The target was the YozE SAM-like domain-containing protein from an Anaerolineales bacterium.

Target sequence: MKFKEWLLKQKERKDSVGTLARALADVDPRKFGRDSRRRKPDEHRRWARIVTRYGTMAHVQAFNQAWREFSKTQASREKTA

Starting nanobody, numbered sequentially along the chain: QVQLQESGGGLVQAGGSLRLSCAAAGRISRLINIGWFRQAPGKEREFVGTMRWYSGTTYYADSVKGRFIISRDNAKNTVYLQMNSLKPEDTAVYYCAANRVFSFEEEYYIYWGQGTQVTVSS

Here is the predicted structure of the unmutated complex.
């Protein structure tokens, strides 16, 4: 599961992760902004760059929490092969 | 590095329509949101609606949903606010504003036009 797919399921939350989910709902990381690198960065680095450049401090803090929660689901999926 | 210029304000009767224009110049490709705020006499400035520059997706305050439409002419770098079914309570100075962050909160809009007066008579 991609981070954005997971994040969109958080849109109804009333906490900071919910606020972030609603703020990023229409953001496509593949088409967003200028991409000066040809090779694909890892998903975490790509999203971190977007949120750091265009987010508020509250968005950055929420992103750190959201990524921790998402990573738990990603680790489970990687172990089920 | 972004200049915004509103036009199209004026006097209109209740139930009427008016289209505001916001011409944008400068580094507009780096904008995240461009949209509209308004300030009625004696009231705090309030959010009207905004467009995500990247996607064209629009967001509106509840008080104007279904009556106001934000659109864009990419060839002219111009954003429009089509105001329909106008009410006297829509009377205000309307500001075009833009930012470079995802937030729609007014404090994060850093580029502002001069404002254009809209007066809706009974």
């Amino acid at each position: 599961m991609k981070f954005k797919e997971w994040l969109l399921k958080q849109k109804e939350r009333k906490d900071s992760v919910g606020t972030l989910a609603r703020a990023l709902a229409d953001v496509d990381p593949r088409k967003f902004g200028r991409d000066s690198r040809r090779r694909k960065p890892d998903e975490h680095r790509r999203w971190a760059r977007i949120v750091t450049r265009y987010g508020t401090m509250a968005h950055v803090q929420a992103f750190n929490q959201a990524w921790r929660e998402f990573s738990k689901t990603q680790a489970s999926r990687e172990k089920t092969a | 590095q972004v200049q915004l210029q509103e036009s199209g304000g004026g006097l209109v009767q209740a139930g009427g329509s008016l289209r505001l224009s916001c011409a944008a110049a400068g580094r507009i490709s780096r904008l995240i949101n461009i949209g509209w705020f308004r300030q009625a006499p004696g009231k705090e400035r309030e959010f009207v609606g905004t467009m995500r520059w990247y996607s064209g997706t629009t967001y509106y305050a509840d008080s104007v949903k279904g009556r106001f439409i934000i659109s864009r002419d990419n060839a002219k770098n111009t954003v429009y606010l089509q105001m329909n079914s106008l009410k006297p309570e829509d009377t205000a100075v309307y500001y075009c504003a833009a930012n470079r962050v995802f937030s729609f909160e007014e404090e994060y809009y850093i580029y502002w036009g001069q404002g254009t007066q809209v007066t809706v008579s009974s």

All structures and binding effects described here were computed, and experiments would be needed to confirm them.

The first variant carried Tyr59Phe, in the binder's CDR2 loop, and was predicted to be harmless. Tyr59 had formed a hydrogen bond with the target's Asp26. Phenylalanine, which keeps the ring but lacks the hydroxyl, lost that bond and only grazed the target's Arg22. The binder's Arg52 and Ser55 also engaged Asp26 in the starting design, which may have made this bond dispensable. The starting design was retained.

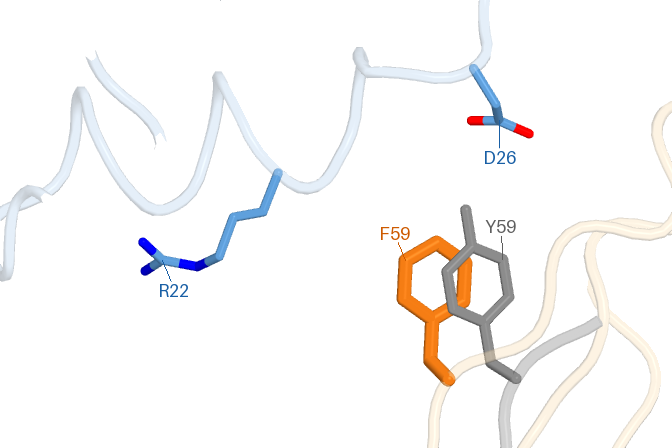
Tyr59Phe is shown with the target's Arg22 and Asp26, with the old side chain in gray, the new one in orange and target residues in blue. These views use one predicted model apiece and draw its polar contacts as dashes; the text follows the consensus of the predictions, so the two can differ.

Val101Asn, in CDR3, was favored by the calculation. Valine had rested against the target's Tyr54, whereas asparagine lay against the target's Gly55 and hydrogen-bonded to the backbone of both residues. Glycine leaves its backbone unusually accessible, so an amide side chain probably suited this spot better than a purely hydrocarbon one. This variant became the best design so far.

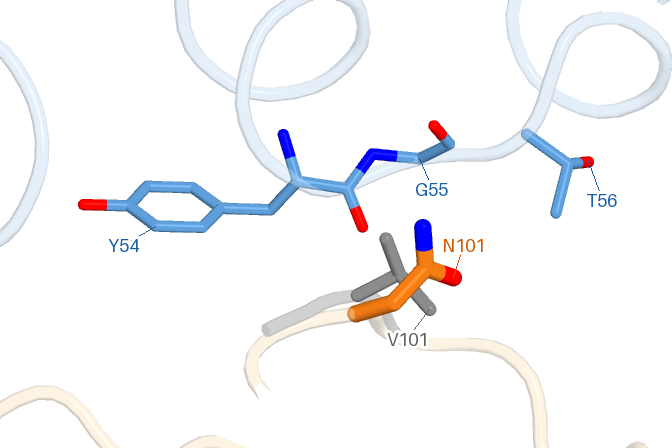
Val101Asn is shown with the target's Tyr54, Gly55 and Thr56.

Tyr59Val made no appreciable difference to predicted binding. In the best design so far, the binder's Tyr59 only brushed the target's Asp26, and the shorter valine made no lasting contact. With both the hydroxyl and the ring apparently expendable, position 59 seemed to contribute little. Tyrosine stayed.

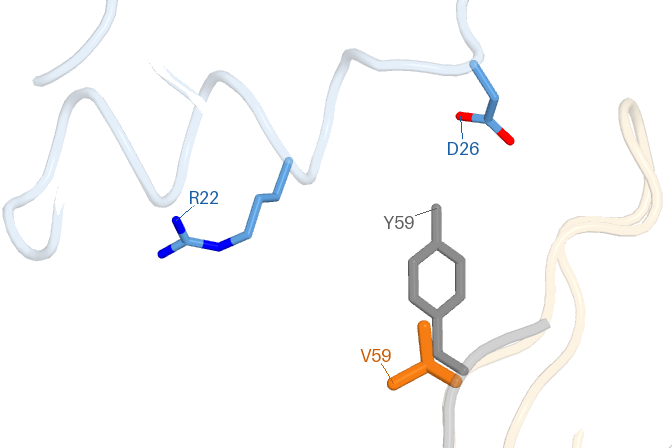
Tyr59Val is shown with the target's Arg22 and Asp26.

The calculation was indifferent to Ile28Thr, in CDR1. Neither isoleucine nor the smaller, more polar threonine touched the target consistently, so there was little to gain or lose directly. Elsewhere, the binder's Arg30 came near the target's similarly charged Arg53, with no evident net cost. The substitution was not kept.

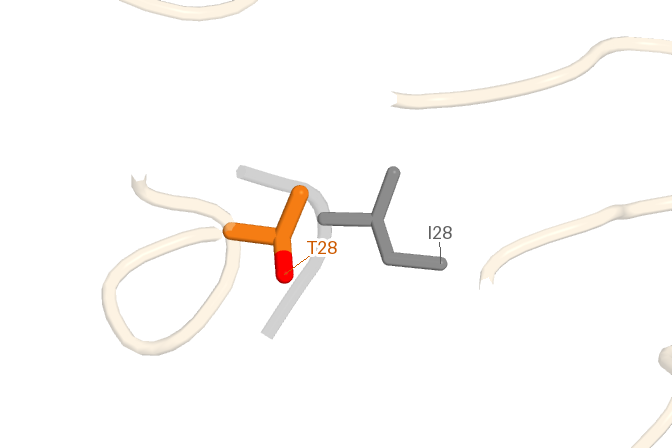
Ile28Thr is shown with no target residue close enough to draw.

Arg30Ser, also in CDR1, was predicted to be harmless. In the best design so far, Arg30 had no stable contact with the target, and serine made none either. Removing a long, charged side chain presumably mattered little because it was not engaged. Arginine remained.

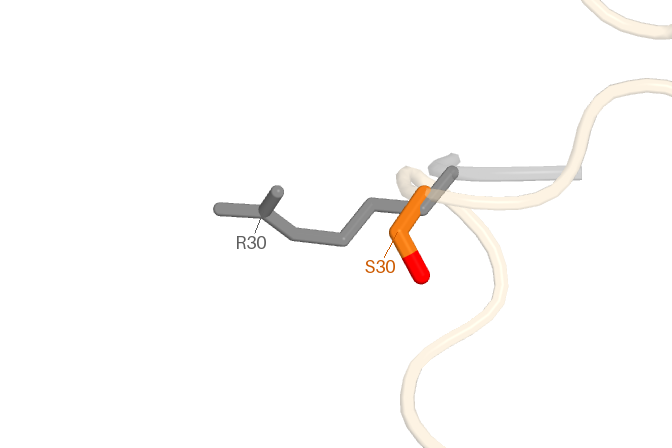
Arg30Ser is shown without target residues, as none lay near enough.

With Ser103Arg, in CDR3, the nanobody was much less likely to bind, by the model. Serine had sat lightly against the target's Thr56 and His59. With arginine, the complex could not be modelled reliably, so there were no trustworthy new contacts to inspect. A large, positive side chain may have been hard to accommodate where serine just fitted, but this remained an inference. The variant was discarded.

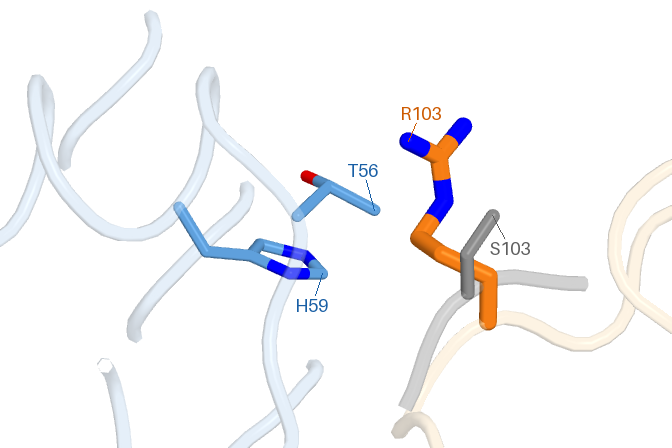
Ser103Arg is shown with the target's Thr56 and His59.

Asn101Ile was disfavored by the calculation. Isoleucine lay against the target's Tyr54, Gly55 and Thr56, but its side chain could not reproduce asparagine's hydrogen bonds to the backbone. The binder's Arg30 also approached the target's Arg53. Together with the earlier valine, this suggested that hydrogen bonding was worth more here than broader nonpolar contact. Asparagine was retained.

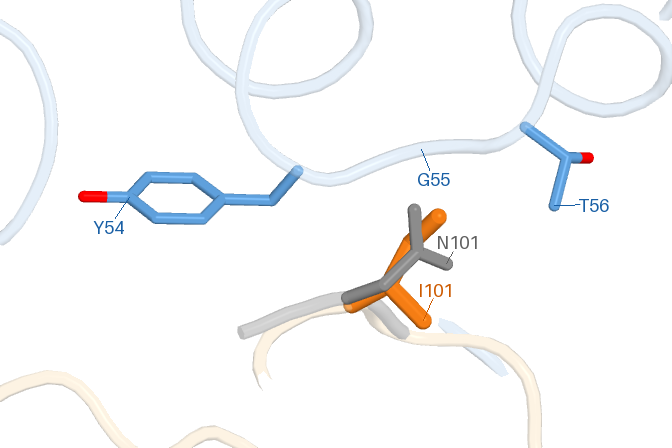
Asn101Ile is shown with the target's Tyr54, Gly55 and Thr56.

Phe104Ile, in CDR3, was predicted to be helpful. Neither side chain made a persistent contact with the target. Elsewhere, the binder's Asn101 lost its hydrogen bond to the backbone of the target's Tyr54, and the binder's Arg30 moved close to the target's Arg53. These contacts did not explain the gain, although an effect on the shape of the loop was conceivable. The variant, now carrying both Asn101 and Ile104, became the best design so far.

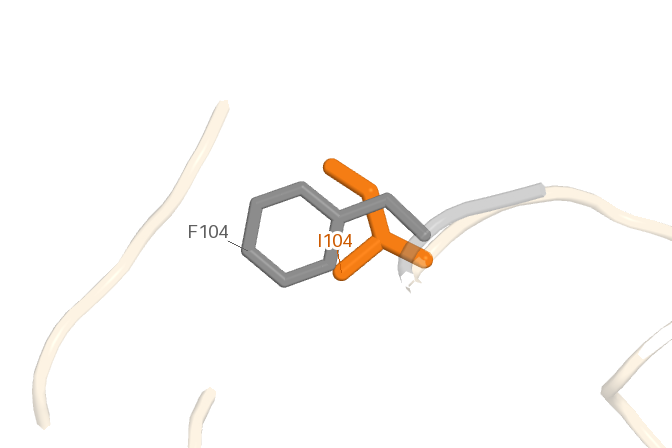
Phe104Ile is shown with no target residue within drawing range.

Tyr54Asp, in the binder's CDR2, left predicted binding about the same. The tyrosine had hydrogen-bonded to the target's Asp26 and nestled against Asp26, Val27 and Phe32. Aspartate kept only a glancing contact with Phe32. Giving up these interactions and placing a negative charge near the target's Asp26 might have been expected to hurt, and the contacts did not reveal why it did not. The substitution was set aside.

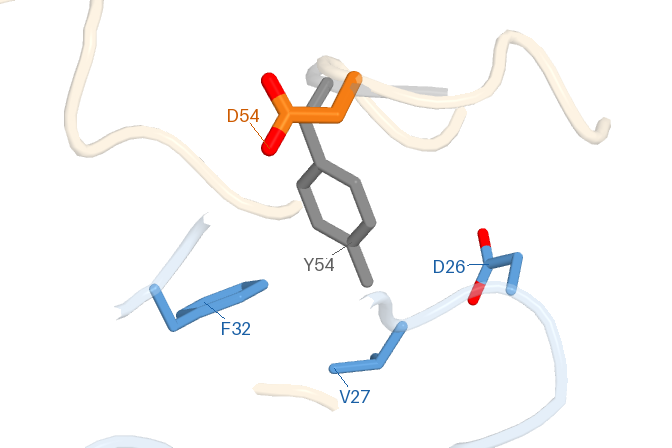
The binder's Tyr54Asp is shown with the target's Asp26, Val27 and Phe32.

Arg30Ser, tried again on the newer best design so far, was neither favored nor disfavored by the calculation. This time Arg30 had been close to the target's Arg53, and serine removed that pairing without adding a contact. Like charges repel, but flexible arginines exposed to water can move apart and be screened, which may explain why the relief brought no clear benefit. Arg30 stayed.

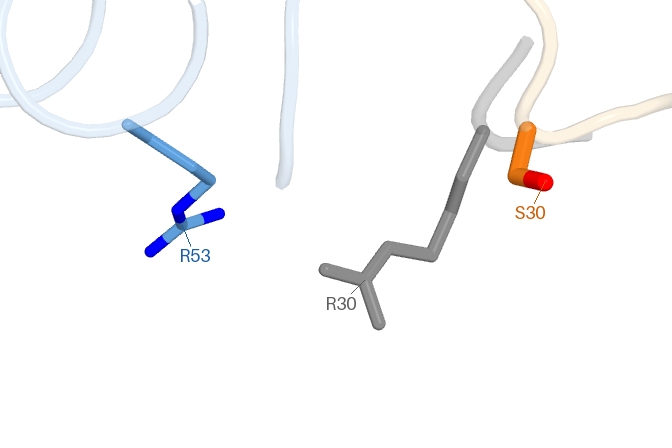
Arg30Ser is shown with the target's Arg53.

The CDR3 substitution Tyr108Lys was predicted to be harmful. The tyrosine had leaned on the target's Thr56, which lysine hardly reached. The binder's Asn101 also lost its close fit against the target's Gly55. A flexible, charged chain was probably a poor replacement for a broad, rigid ring beside this target loop, and the variant was dropped.

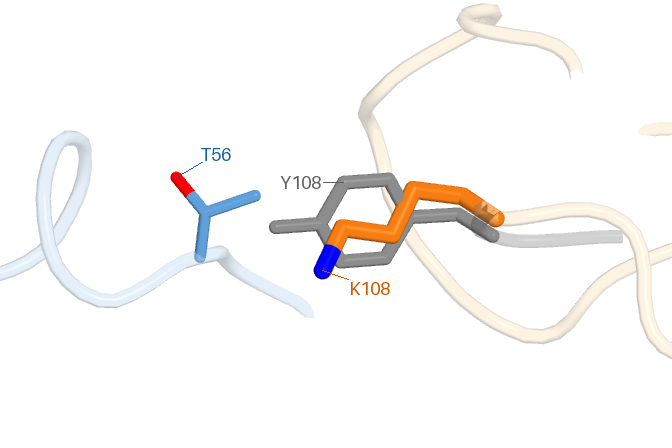
Tyr108Lys is shown with the target's Thr56.

Tyr108Asn was strongly disfavored by the calculation. Asparagine made only a faint contact with the target's Thr56, and again the binder's Asn101 no longer sat snugly against the target's Gly55. Since a charged and a neutral replacement caused the same losses, the missing ring was a likelier cause than charge. Tyr108 may have both covered Thr56 and helped hold CDR3 in place, though the contacts did not show why asparagine fared worse than lysine. Tyrosine was kept.

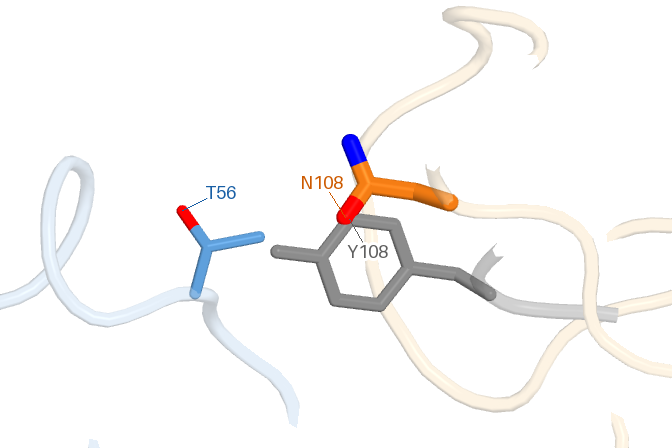
Tyr108Asn is shown with the target's Thr56.

Arg30Pro was predicted to be harmless. Proline removed the positive charge near the target's Arg53 and settled against the target's Tyr54. Although this looked like a good exchange, it gave no clear advantage, so a new contact did not necessarily mean better predicted binding. Position 30 appeared tolerant of very different side chains, and the best design so far was unchanged.

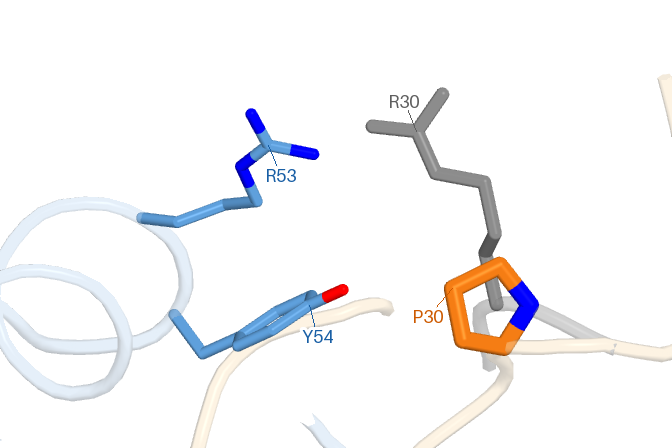
Arg30Pro is shown with the target's Arg53 and Tyr54.

Asn101Thr made the nanobody less likely to bind, by the model. Asparagine had fitted against the target's Gly55 and hydrogen-bonded to its backbone, while threonine merely skimmed the target's Tyr54. Polarity alone was evidently not enough. Threonine, like valine and isoleucine, branches next to the main chain, and its hydroxyl probably lacked the reach or orientation of asparagine's amide. Asn101 remained.

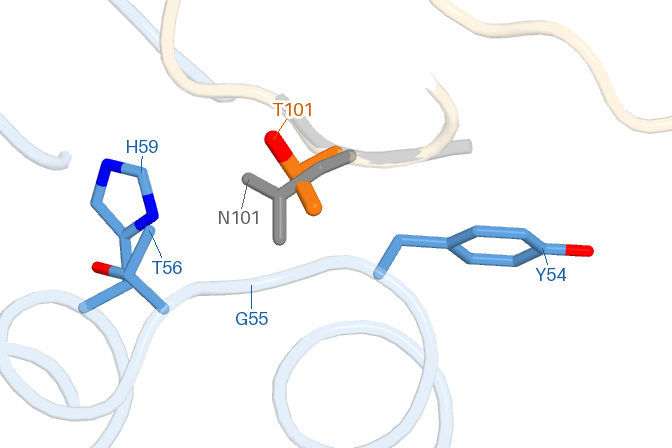
Asn101Thr is shown with the target's Tyr54, Gly55, Thr56 and His59.

The calculation favored Tyr54Phe in the binder's CDR2. Phenylalanine preserved the ring's contacts with the target's Asp26, Val27 and Phe32 while giving up the hydrogen bond to Asp26. The binder's Thr57 formed a new hydrogen bond to that aspartate. Removing the hydroxyl may have let the loop settle so that Thr57 took over the polar role while the ring still covered the nonpolar patch. This variant became the best design so far.

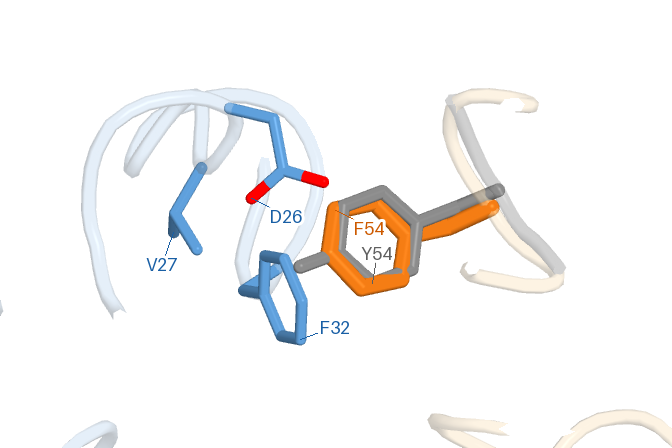
The binder's Tyr54Phe is shown with the target's Asp26, Val27 and Phe32.

At the same position, Phe54Leu was predicted to be harmful. Leucine lost the close contacts with the target's Asp26, Val27 and Phe32 and only grazed its Lys31. The hydrogen bond from the binder's Thr57 to Asp26 disappeared too. Hydrophobicity alone therefore seemed insufficient. Because aspartate had earlier matched tyrosine, a ring was not an automatic advantage either, and phenylalanine's benefit may have come from combining its fit with the Thr57 bond. Phenylalanine was retained.

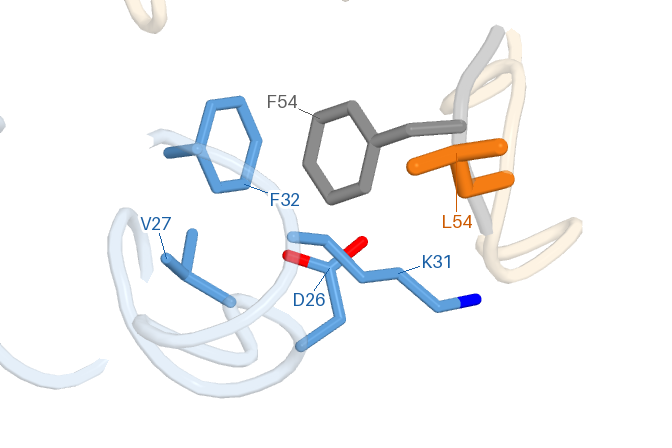
The binder's Phe54Leu is shown with the target's Asp26, Val27, Lys31 and Phe32.

The best design overall carried Tyr54Phe, Val101Asn and Phe104Ile. It was much more likely to bind than the starting nanobody, by the model, and its interface was predicted with confidence.

Final sequence: QVQLQESGGGLVQAGGSLRLSCAAAGRISRLINIGWFRQAPGKEREFVGTMRWFSGTTYYADSVKGRFIISRDNAKNTVYLQMNSLKPEDTAVYYCAANRNFSIEEEYYIYWGQGTQVTVSS

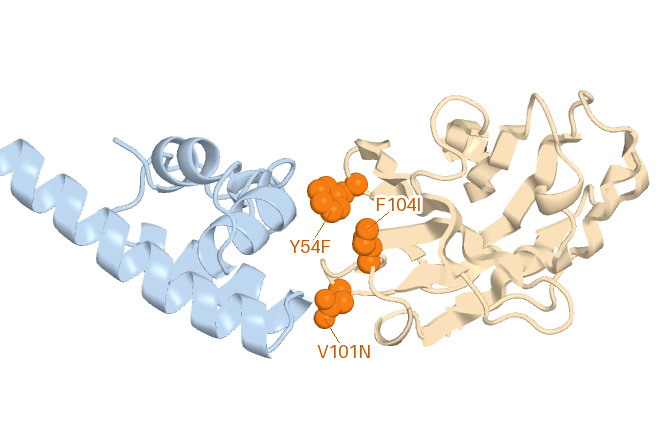
The whole final complex is shown with the target in pale blue, the binder in pale orange and the side chains that differ from the start as orange spheres.

The predictions favored a binder that surrounded the target's Asp26 with polar partners and covered the neighboring nonpolar surface with aromatic rings. In CDR2, Arg52 formed a salt bridge with Asp26 and a hydrogen bond to the backbone of the target's Ala23, while Ser55 and Thr57 hydrogen-bonded to Asp26. Phenylalanine was the preferred side chain at binder position 54, lying against the target's Asp26, Val27 and Phe32. The binder's Phe102 contacted the target's Leu24, Val27, Ile50 and Tyr54 and made a hydrogen bond to Tyr54 between main chains, and the binder's Ile32 also rested on that tyrosine. Binder positions 32, 52, 55, 57 and 102 were never varied, so their importance was inferred from the structures alone.

Along the target's Gly55 and Thr56, the calculation preferred asparagine at binder position 101 to bond with the backbone, and tyrosine at 108 to cover the threonine. It also preferred isoleucine to phenylalanine at 104, for no visible reason, while binder positions 28, 30 and 59 tolerated every substitution tried. The predictions argued against valine, isoleucine or threonine at 101 and leucine in place of phenylalanine at 54, against lysine at 108, and most strongly against asparagine at 108 or arginine in place of the small Ser103.